The target was a cyanovirin-N domain-containing protein from the fungal group leotiomyceta, and the sequence used may represent a single domain of it. Its binding site spanned several strands, the neighbouring loops and a piece of helix, and the binder was a nanobody (VHH) of 117 residues.

Target sequence: MHLSTILTALTLASSVSAGFANSCSNCRLIINKAVAGYMVCDCKRTDGSTNTNADIHLGRCFGNNNGDLVPQLDGNFVHSCTVDALSPAAEHAWFLSVGCPRNDGSRHSYAVNLNAVGDISNNNGNLQCYGVN

Starting nanobody: DVQLVESGGGVVQPGGSLRLSCVASGYTTDILFIGWYRQAPGKEREKVAHIVFYIDIYYADSAKGRFTISRDESKNTVYLQMNSLRPEDTAAYYCRALEEDSFREYWGQGTLVTVSS

Folding the sequences together gives this model.
């Protein structure tokens, strides 16, 4: 009589892979020429409190591929790209305006929704991408 | 390679103070980030305080008002002054450094802080 499997317990882990902007707000860039690409947000912790100094260097999350910002661990896109602005848009959207050179020397200036691209997430009030900060 | 050596841990009473030191050596390029993390038994490691490019200072909410991070450039040393210590500050404290550009990461071996009555 061992089938008492009960267990059942279907856990509903909210394996939410939603990007960081679902639980972080008030994101801003540090405006200092020595610190291009450094972002700070207010991010919720799992206990409901808020970390008002959640930070990450976005160069850990993206690289430059021929003028396009692409997800890449430690790609350090700020080595070649300019970072012009970080702007909120619709709810849960944060657009990073960048200017990145292409291989032919031309420049691609555009905005990327950080919540839709890359692996940036909030882990209990801490920003990370690829498991690093 | 950069090497980080922490010191200054010990046992103190609640309300007491300790000053931790992290001496860095083996430098080859500029350091983007250097700071302090802690890990209590059974808990995840968490950031306590750090300095970015030796200029911008950040504190975890649990450290604000009680802890102060500072740097002595001439000794390649970063300090964490911890005041008003509480039992929940009991943890191993680690120094972490991150190189500019490469993001190569270095950790010290840690120094233990115990706050108990």
């Amino acid at each position: 009589m061992h089938l008492s499997t009960i267990l059942t317990a279907l856990t509903l882990a909210s394996s939410v892979s939603a990007g960081f902007a679902n639980s972080c707000s008030n994101c801003r860039l540090i405006i200092n020429k020595a610190v291009a690409g450094y972002m700070v947000c207010d991010c919720k912790r799992t206990d409901g409190s808020t970390n008002t100094n959640a930070d990450i260097h976005l160069g850990r999350c993206f690289g430059n591929n021929n003028g396009d910002l692409v997800p890449q661990l430690d790609g350090n896109f700020v080595h070649s790209c300019t970072v012009d602005a970080l702007s909120p848009a619709a709810e849960h959207a944060w657009f990073l305006s960048v200017g990145c050179p292409r291989n032919d020397g031309s420049r691609h200036s555009y905005a990327v929704n950080l919540n839709a691209v890359g692996d940036i997430s909030n882990n209990n009030g801490n920003l990370q991408c690829y498991g690093v900060n | 390679d950069v090497q980080l050596v922490e010191s200054g841990g010990g046992v103190v009473q609640p309300g007491g103070s300790l000053r931790l030191s992290c001496v860095a050596s083996g430098y080859t390029t500029d350091i983007l980030f250097i700071g302090w993390y802690r890990q209590a038994p059974g808990k995840e490691r968490e950031k306590v305080a750090h300095i970015v490019f030796y200029i911008d200072i950040y504190y975890a909410d649990s450290a604000k008002g009680r802890f102060t991070i500072s740097r002595d450039e001439s000794k390649n040393t970063v300090y964490l002054q911890m005041n008003s210590l509480r039992p929940e500050d009991t943890a191993a404290y680690y120094c972490r450094a991150l190189e500019e550009d490469s993001f190569r990461e270095y950790w010290g071996q840690g120094t233990l802080v115990t706050v108990s009555s």

Residues are numbered sequentially along each chain, not by an antibody scheme. All structures and outcomes described here were computed predictions, with no experimental measurement of affinity behind them.

In the starting model, the nanobody's CDR2 lay against a largely hydrophobic patch, with V52 on target V35 and Y38, F53 on target A34 and V35, and Y58 on target I30 and Y38. Target D55 formed a salt bridge with framework residue K47 and a hydrogen bond with H50 of CDR2, while framework residues D61 and K64 hydrogen-bonded to target T52. L32 of CDR1 and L98 and F103 of CDR3 covered the region around target H57 and R60. Each variant was made from the best design so far, called the parent, and was compared with it.

The F103L variant, altered in CDR3, ranked worse than the parent. The phenylalanine had rested against target H57, G59, R60, D74 and N76, where strand, helix and loop came together. With leucine, the nanobody could not be placed on the target with confidence. Leucine is hydrophobic but smaller and branched, so the result suggested that this surface needed something more, perhaps the flat face of a ring.

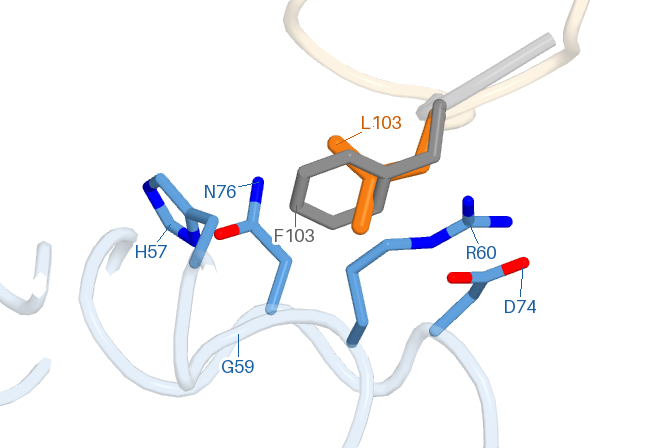
F103L is shown with target H57, G59, R60, D74 and N76, with the old side chain in gray, the new one in orange and target residues in blue. The close-ups each come from a single predicted structure, whose polar contacts are dashed; the text follows the consensus of the predictions, so the two can differ.

D101H, also in CDR3, left the ranking essentially unchanged. The aspartate had only grazed target N76, whereas the histidine variant made a backbone hydrogen bond to it. Elsewhere, hydrogen bonds from binder H50 to target D55 and from binder Y59 to target N53 disappeared. Gain and losses may have offset each other, and the parent was kept.

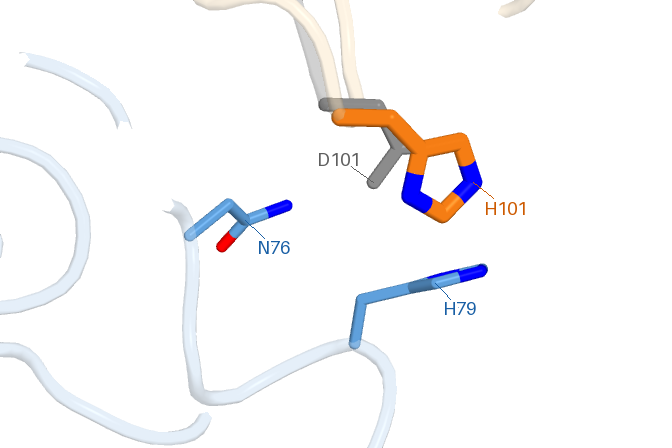
D101H is shown beside target N76 and H79.

F103P was predicted to destabilize the complex greatly. The ring's packing around target H57 and R60 gave way to a model with no reliable binding mode. Proline cannot cover the area of a phenyl ring, and it also restricts the backbone and removes an amide hydrogen. Either lost packing or an altered CDR3 shape could have been responsible.

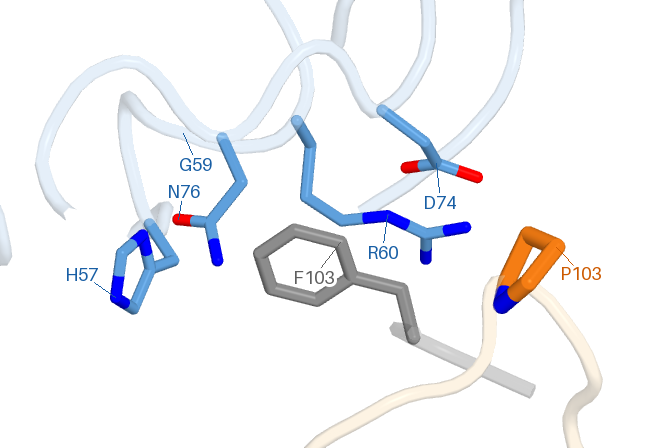
The F103P variant is laid onto the parent's pose, with target H57, G59, R60, D74 and N76.

With F53P in CDR2, the design ranked lower. F53 had covered A34 and V35, small nonpolar residues on a target loop that are natural partners for an aromatic ring. The variant's position on the target was uncertain, so no new contacts could be assigned. Proline presumably shielded this loop less well, or bent CDR2 away from it.

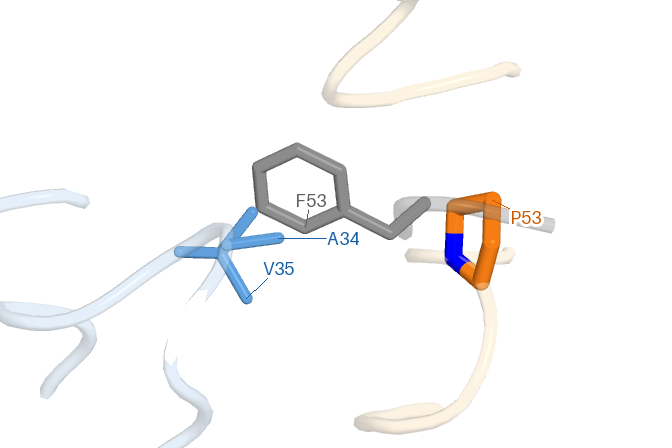
F53P is shown next to target A34 and V35.

The F103W variant was expected to be a much weaker binder. Tryptophan preserved the aromatic character that phenylalanine had presented to target H57, G59, R60, D74 and N76, yet it yielded no dependable arrangement of the two proteins. Aromaticity alone was evidently insufficient, and the fused ring system may have been too bulky for the space.

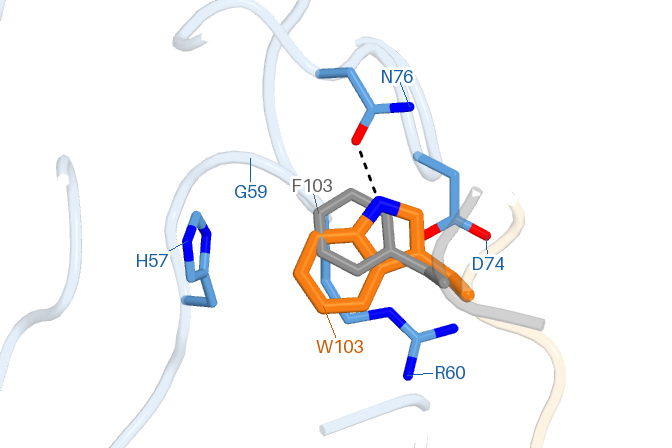
F103W is shown among target H57, G59, R60, D74 and N76.

R96K, in CDR3, ranked far worse. The arginine had hydrogen-bonded to the backbone of target N133 while lying near the like charge of target R60. The lysine variant had no well-defined placement. One plausible reading was that lysine kept the repulsion while giving up the reach and hydrogen-bonding geometry of the guanidinium group.

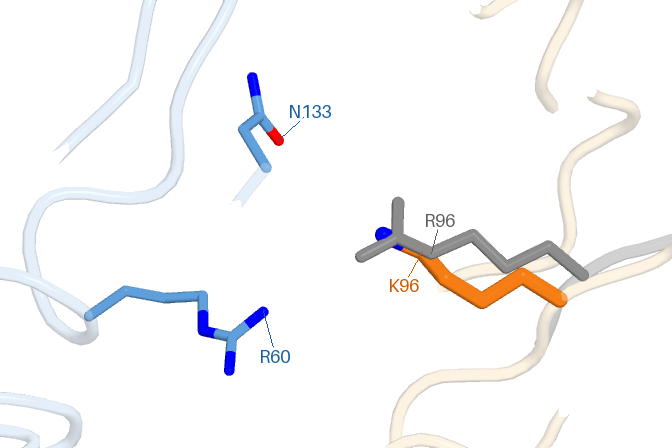
R96K is shown with target R60 and N133.

The modelled interface deteriorated sharply with F103G. Glycine left no side chain to fill the space between target H57, R60 and N76, and no trustworthy model of the complex emerged. Added flexibility in CDR3 may have compounded the loss of packing.

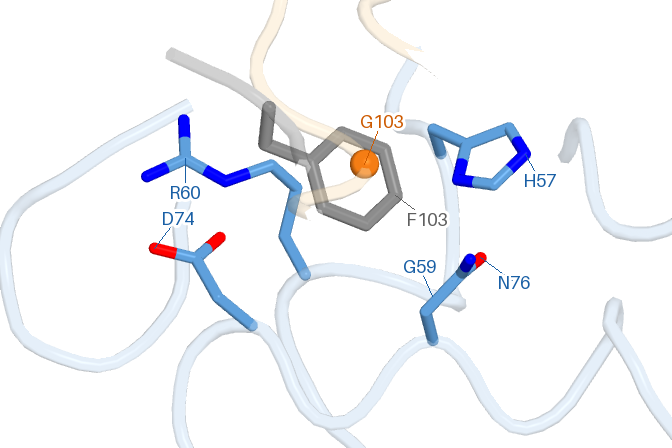
F103G is shown against target H57, G59, R60, D74 and N76.

D101E ranked about level with the parent. Glutamate retained the negative charge on a longer side chain, and the glancing contact with target N76 became a backbone hydrogen bond. Histidine had produced the same bond with the same outcome, which suggested that the bond was worth little. The starting design remained the parent.

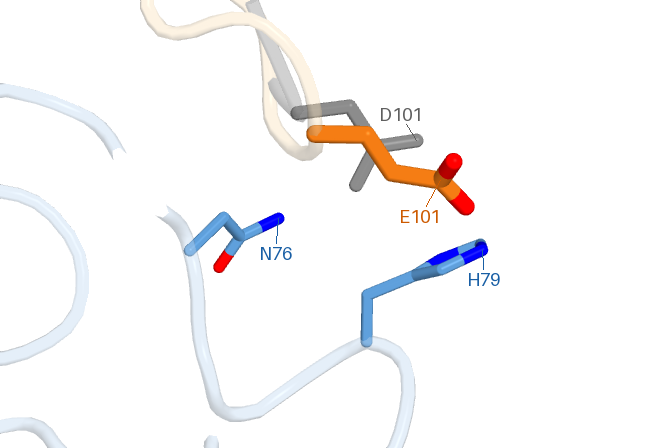
D101E is shown near target N76 and H79.

Y58L, in CDR2, ranked far better and became the new parent. Tyrosine had leaned on target I30 and Y38, whereas leucine packed against target D55. An aliphatic side chain beside an aspartate is not an obvious source of stability, so this contact alone did not explain the size of the gain. The smaller residue may have let CDR2 settle more comfortably on the target's strands.

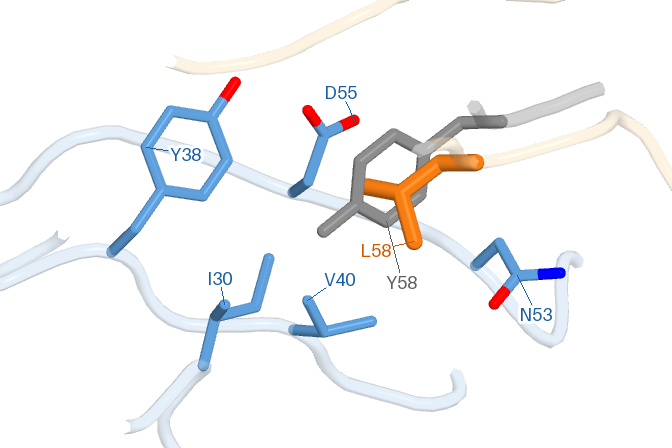
Y58L is shown with target I30, Y38, V40, N53 and D55.

Added to the Y58L parent, R96F was predicted to destabilize the complex. Phenylalanine removed the positive charge near target R60, and binder E105 gained a salt bridge to that residue. However, the hydrogen bond to the backbone of target N133 was lost, and the ring found no lasting partner. Together with the lysine result, this suggested that arginine contributed more than its charge repulsion cost.

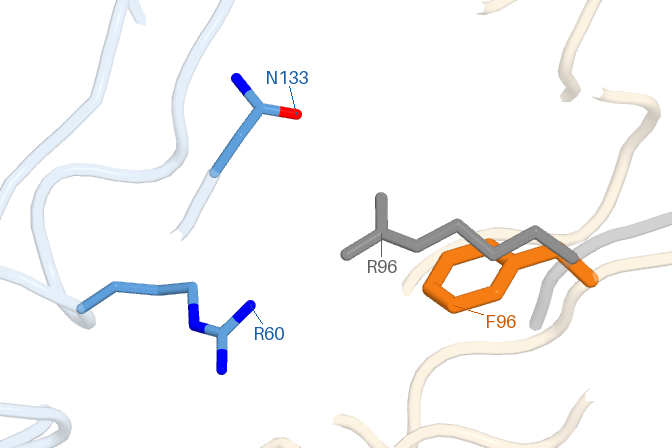
R96F is shown beside target R60 and N133.

The CDR2 variant Y59R ranked lower than the parent. A backbone hydrogen bond to target N53 was replaced by simple packing, and the surrounding contacts shifted. Binder F53 left target V35, and binder D56 lost both its packing on target I30 and its hydrogen bond to target N32. In exchange, binder Y54 met target A34, binder I55 met target I30, and binder D101 gained a backbone hydrogen bond to target N76. CDR2 appeared to have slipped into a less favourable fit, and the mutation was not retained.

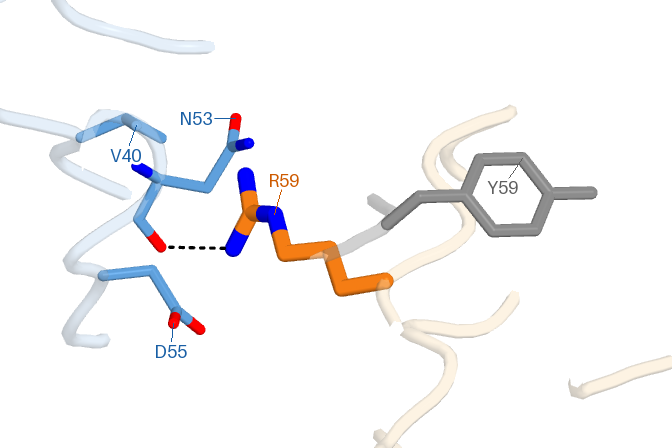
Y59R is shown with target V40, N53 and D55.

The modelled interface improved with F33R in CDR1. Phenylalanine had made only marginal contact with target Y38 and D55. Arginine formed a salt bridge with D55, hydrogen-bonded to Y38, and engaged target N133 through packing and hydrogen bonds, including to its backbone. A long, positive hydrogen-bond donor seemed well matched to this cluster of oxygen atoms. Binder H50 lost its hydrogen bond to D55 and binder R96 lost its bond to N133, as though R33 had taken over both partners. The parent now carried Y58L+F33R.

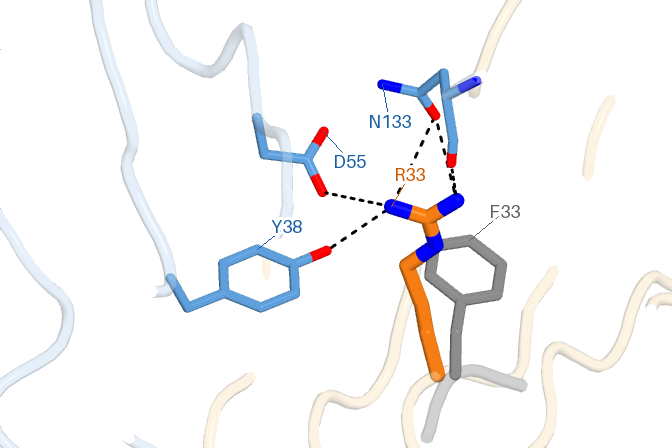
F33R is shown among target Y38, D55 and N133.

Against this parent, F103M ranked far lower. Methionine still touched target H57, G59, D74 and N76, but no longer packed on R60. Binder E105 gained a salt bridge to target R60 and binder H50 regained its hydrogen bond to target D55, while binder R33 now lay near the like charge of R60. The new polar bonds did not make up the difference, possibly because a flexible chain could not support R60 as the rigid ring had.

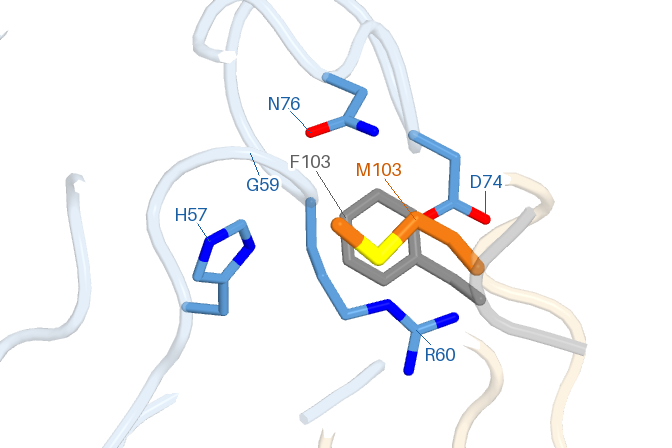
F103M is shown with target H57, G59, R60, D74 and N76.

S102T, in CDR3, made no appreciable difference to the ranking and was not carried forward. Serine and threonine both merely brushed target D74, so the extra methyl group apparently had little to pack against or collide with.

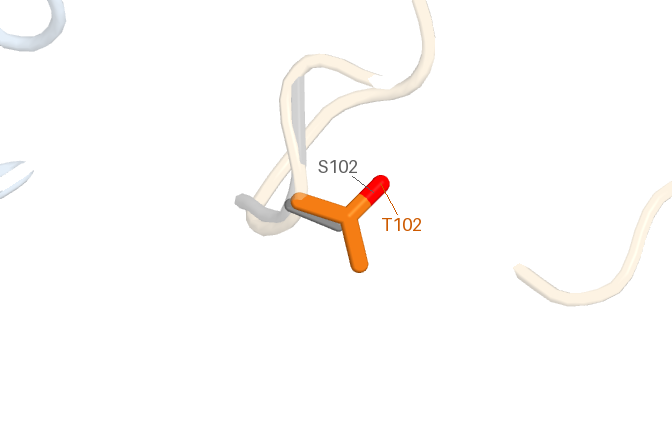
S102T is shown with no target residue close enough to be drawn.

The CDR1 variant I31L was expected to bind about as well as the parent, which was retained. Neither isomer made a persistent contact with the target, consistent with a position outside the working interface.

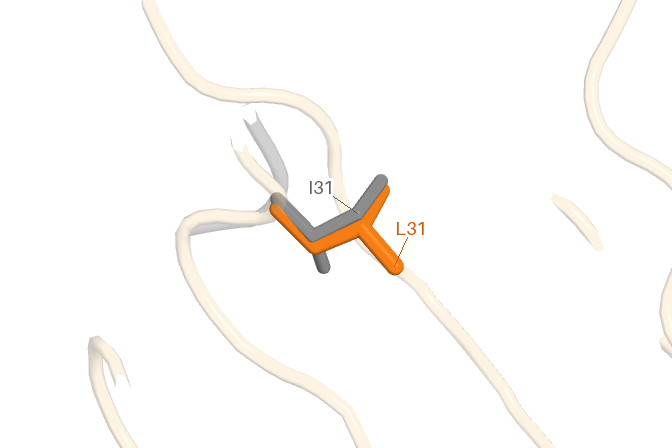
I31L is shown alone, as no target residue lay near enough to draw.

D101R ranked neither clearly higher nor lower. In this parent, the aspartate hydrogen-bonded to target N76. The arginine variant made a backbone hydrogen bond to N76 and also lay against target H79. Since even charge reversal had so little effect, the side chain at this position seemed to matter little, and aspartate stayed.

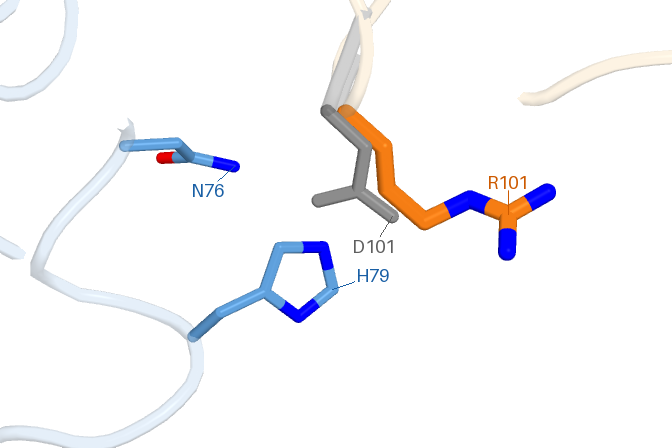
D101R is shown next to target N76 and H79.

F103I was predicted to destabilize the complex severely. Isoleucine kept contact with target R60, D74 and N76 but did not reach H57 or G59. Binder R33 traded packing on target N133 for packing on target Y38, and binder D61 no longer packed on target T52. A salt bridge from binder E105 to target R60 and a backbone hydrogen bond from binder D101 to target N76 did not compensate. Like methionine, isoleucine appeared to cover only part of the surface that phenylalanine spanned.

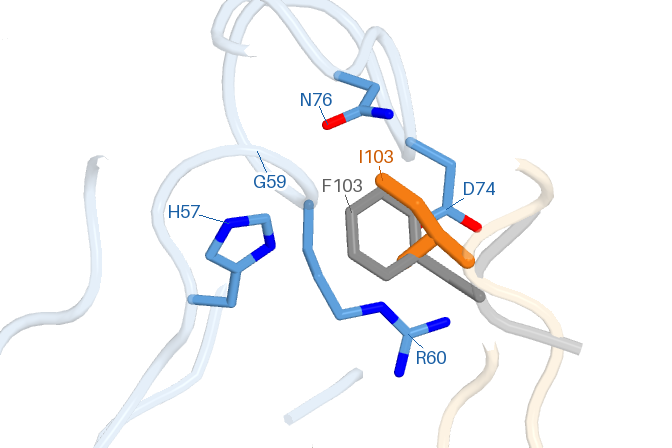
F103I is shown among target H57, G59, R60, D74 and N76.

The best design overall was Y58L+F33R. It ranked far better than the starting nanobody, although its interface was predicted with only moderate confidence.

Final nanobody: DVQLVESGGGVVQPGGSLRLSCVASGYTTDILRIGWYRQAPGKEREKVAHIVFYIDILYADSAKGRFTISRDESKNTVYLQMNSLRPEDTAAYYCRALEEDSFREYWGQGTLVTVSS

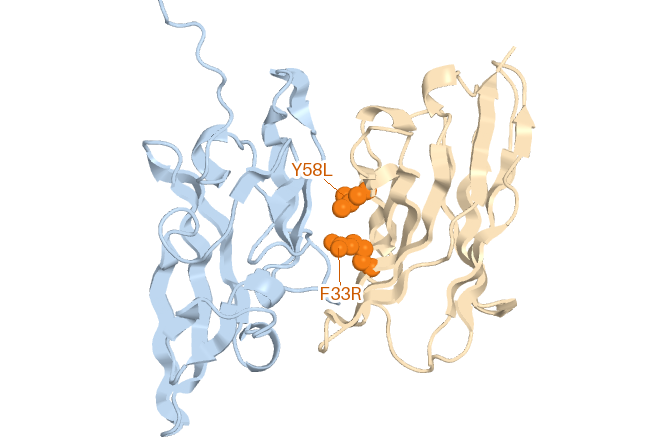
The whole final complex is shown with the target in pale blue, the binder in pale orange and the side chains changed by Y58L+F33R as orange spheres.

Taken together, the predictions favoured a phenylalanine at binder position 103, spanning target H57, G59, R60, D74 and N76. Every replacement tried there, whether smaller, larger or more flexible, ranked worse. At position 58 they strongly favoured leucine over tyrosine, with the leucine lying against target V40 and D55 in the final model. At position 33 they favoured an arginine able to pair with target D55 and hydrogen-bond to target Y38 and N133. Binder F53 on the nonpolar target loop, Y59 beside target N53, and R96 each outranked the few alternatives tried, although R96 was tested only before R33 took over its partner. Framework residues K47, D61 and K64 supplied polar contacts to target T52, N53 and D55, but were never varied.

The predictions argued against proline at binder positions 53 and 103, and against assuming that a similar residue would serve, such as lysine for R96 or tryptophan for F103. An added salt bridge was no guarantee of improvement either, since the one between binder E105 and target R60 was gained only by variants that ranked lower. Binder positions 31, 101 and 102 tolerated the changes tried but offered no gain. What the models favoured on this target was closely fitting hydrophobic side chains at 58 and 103, together with a positive hydrogen-bond donor at 33.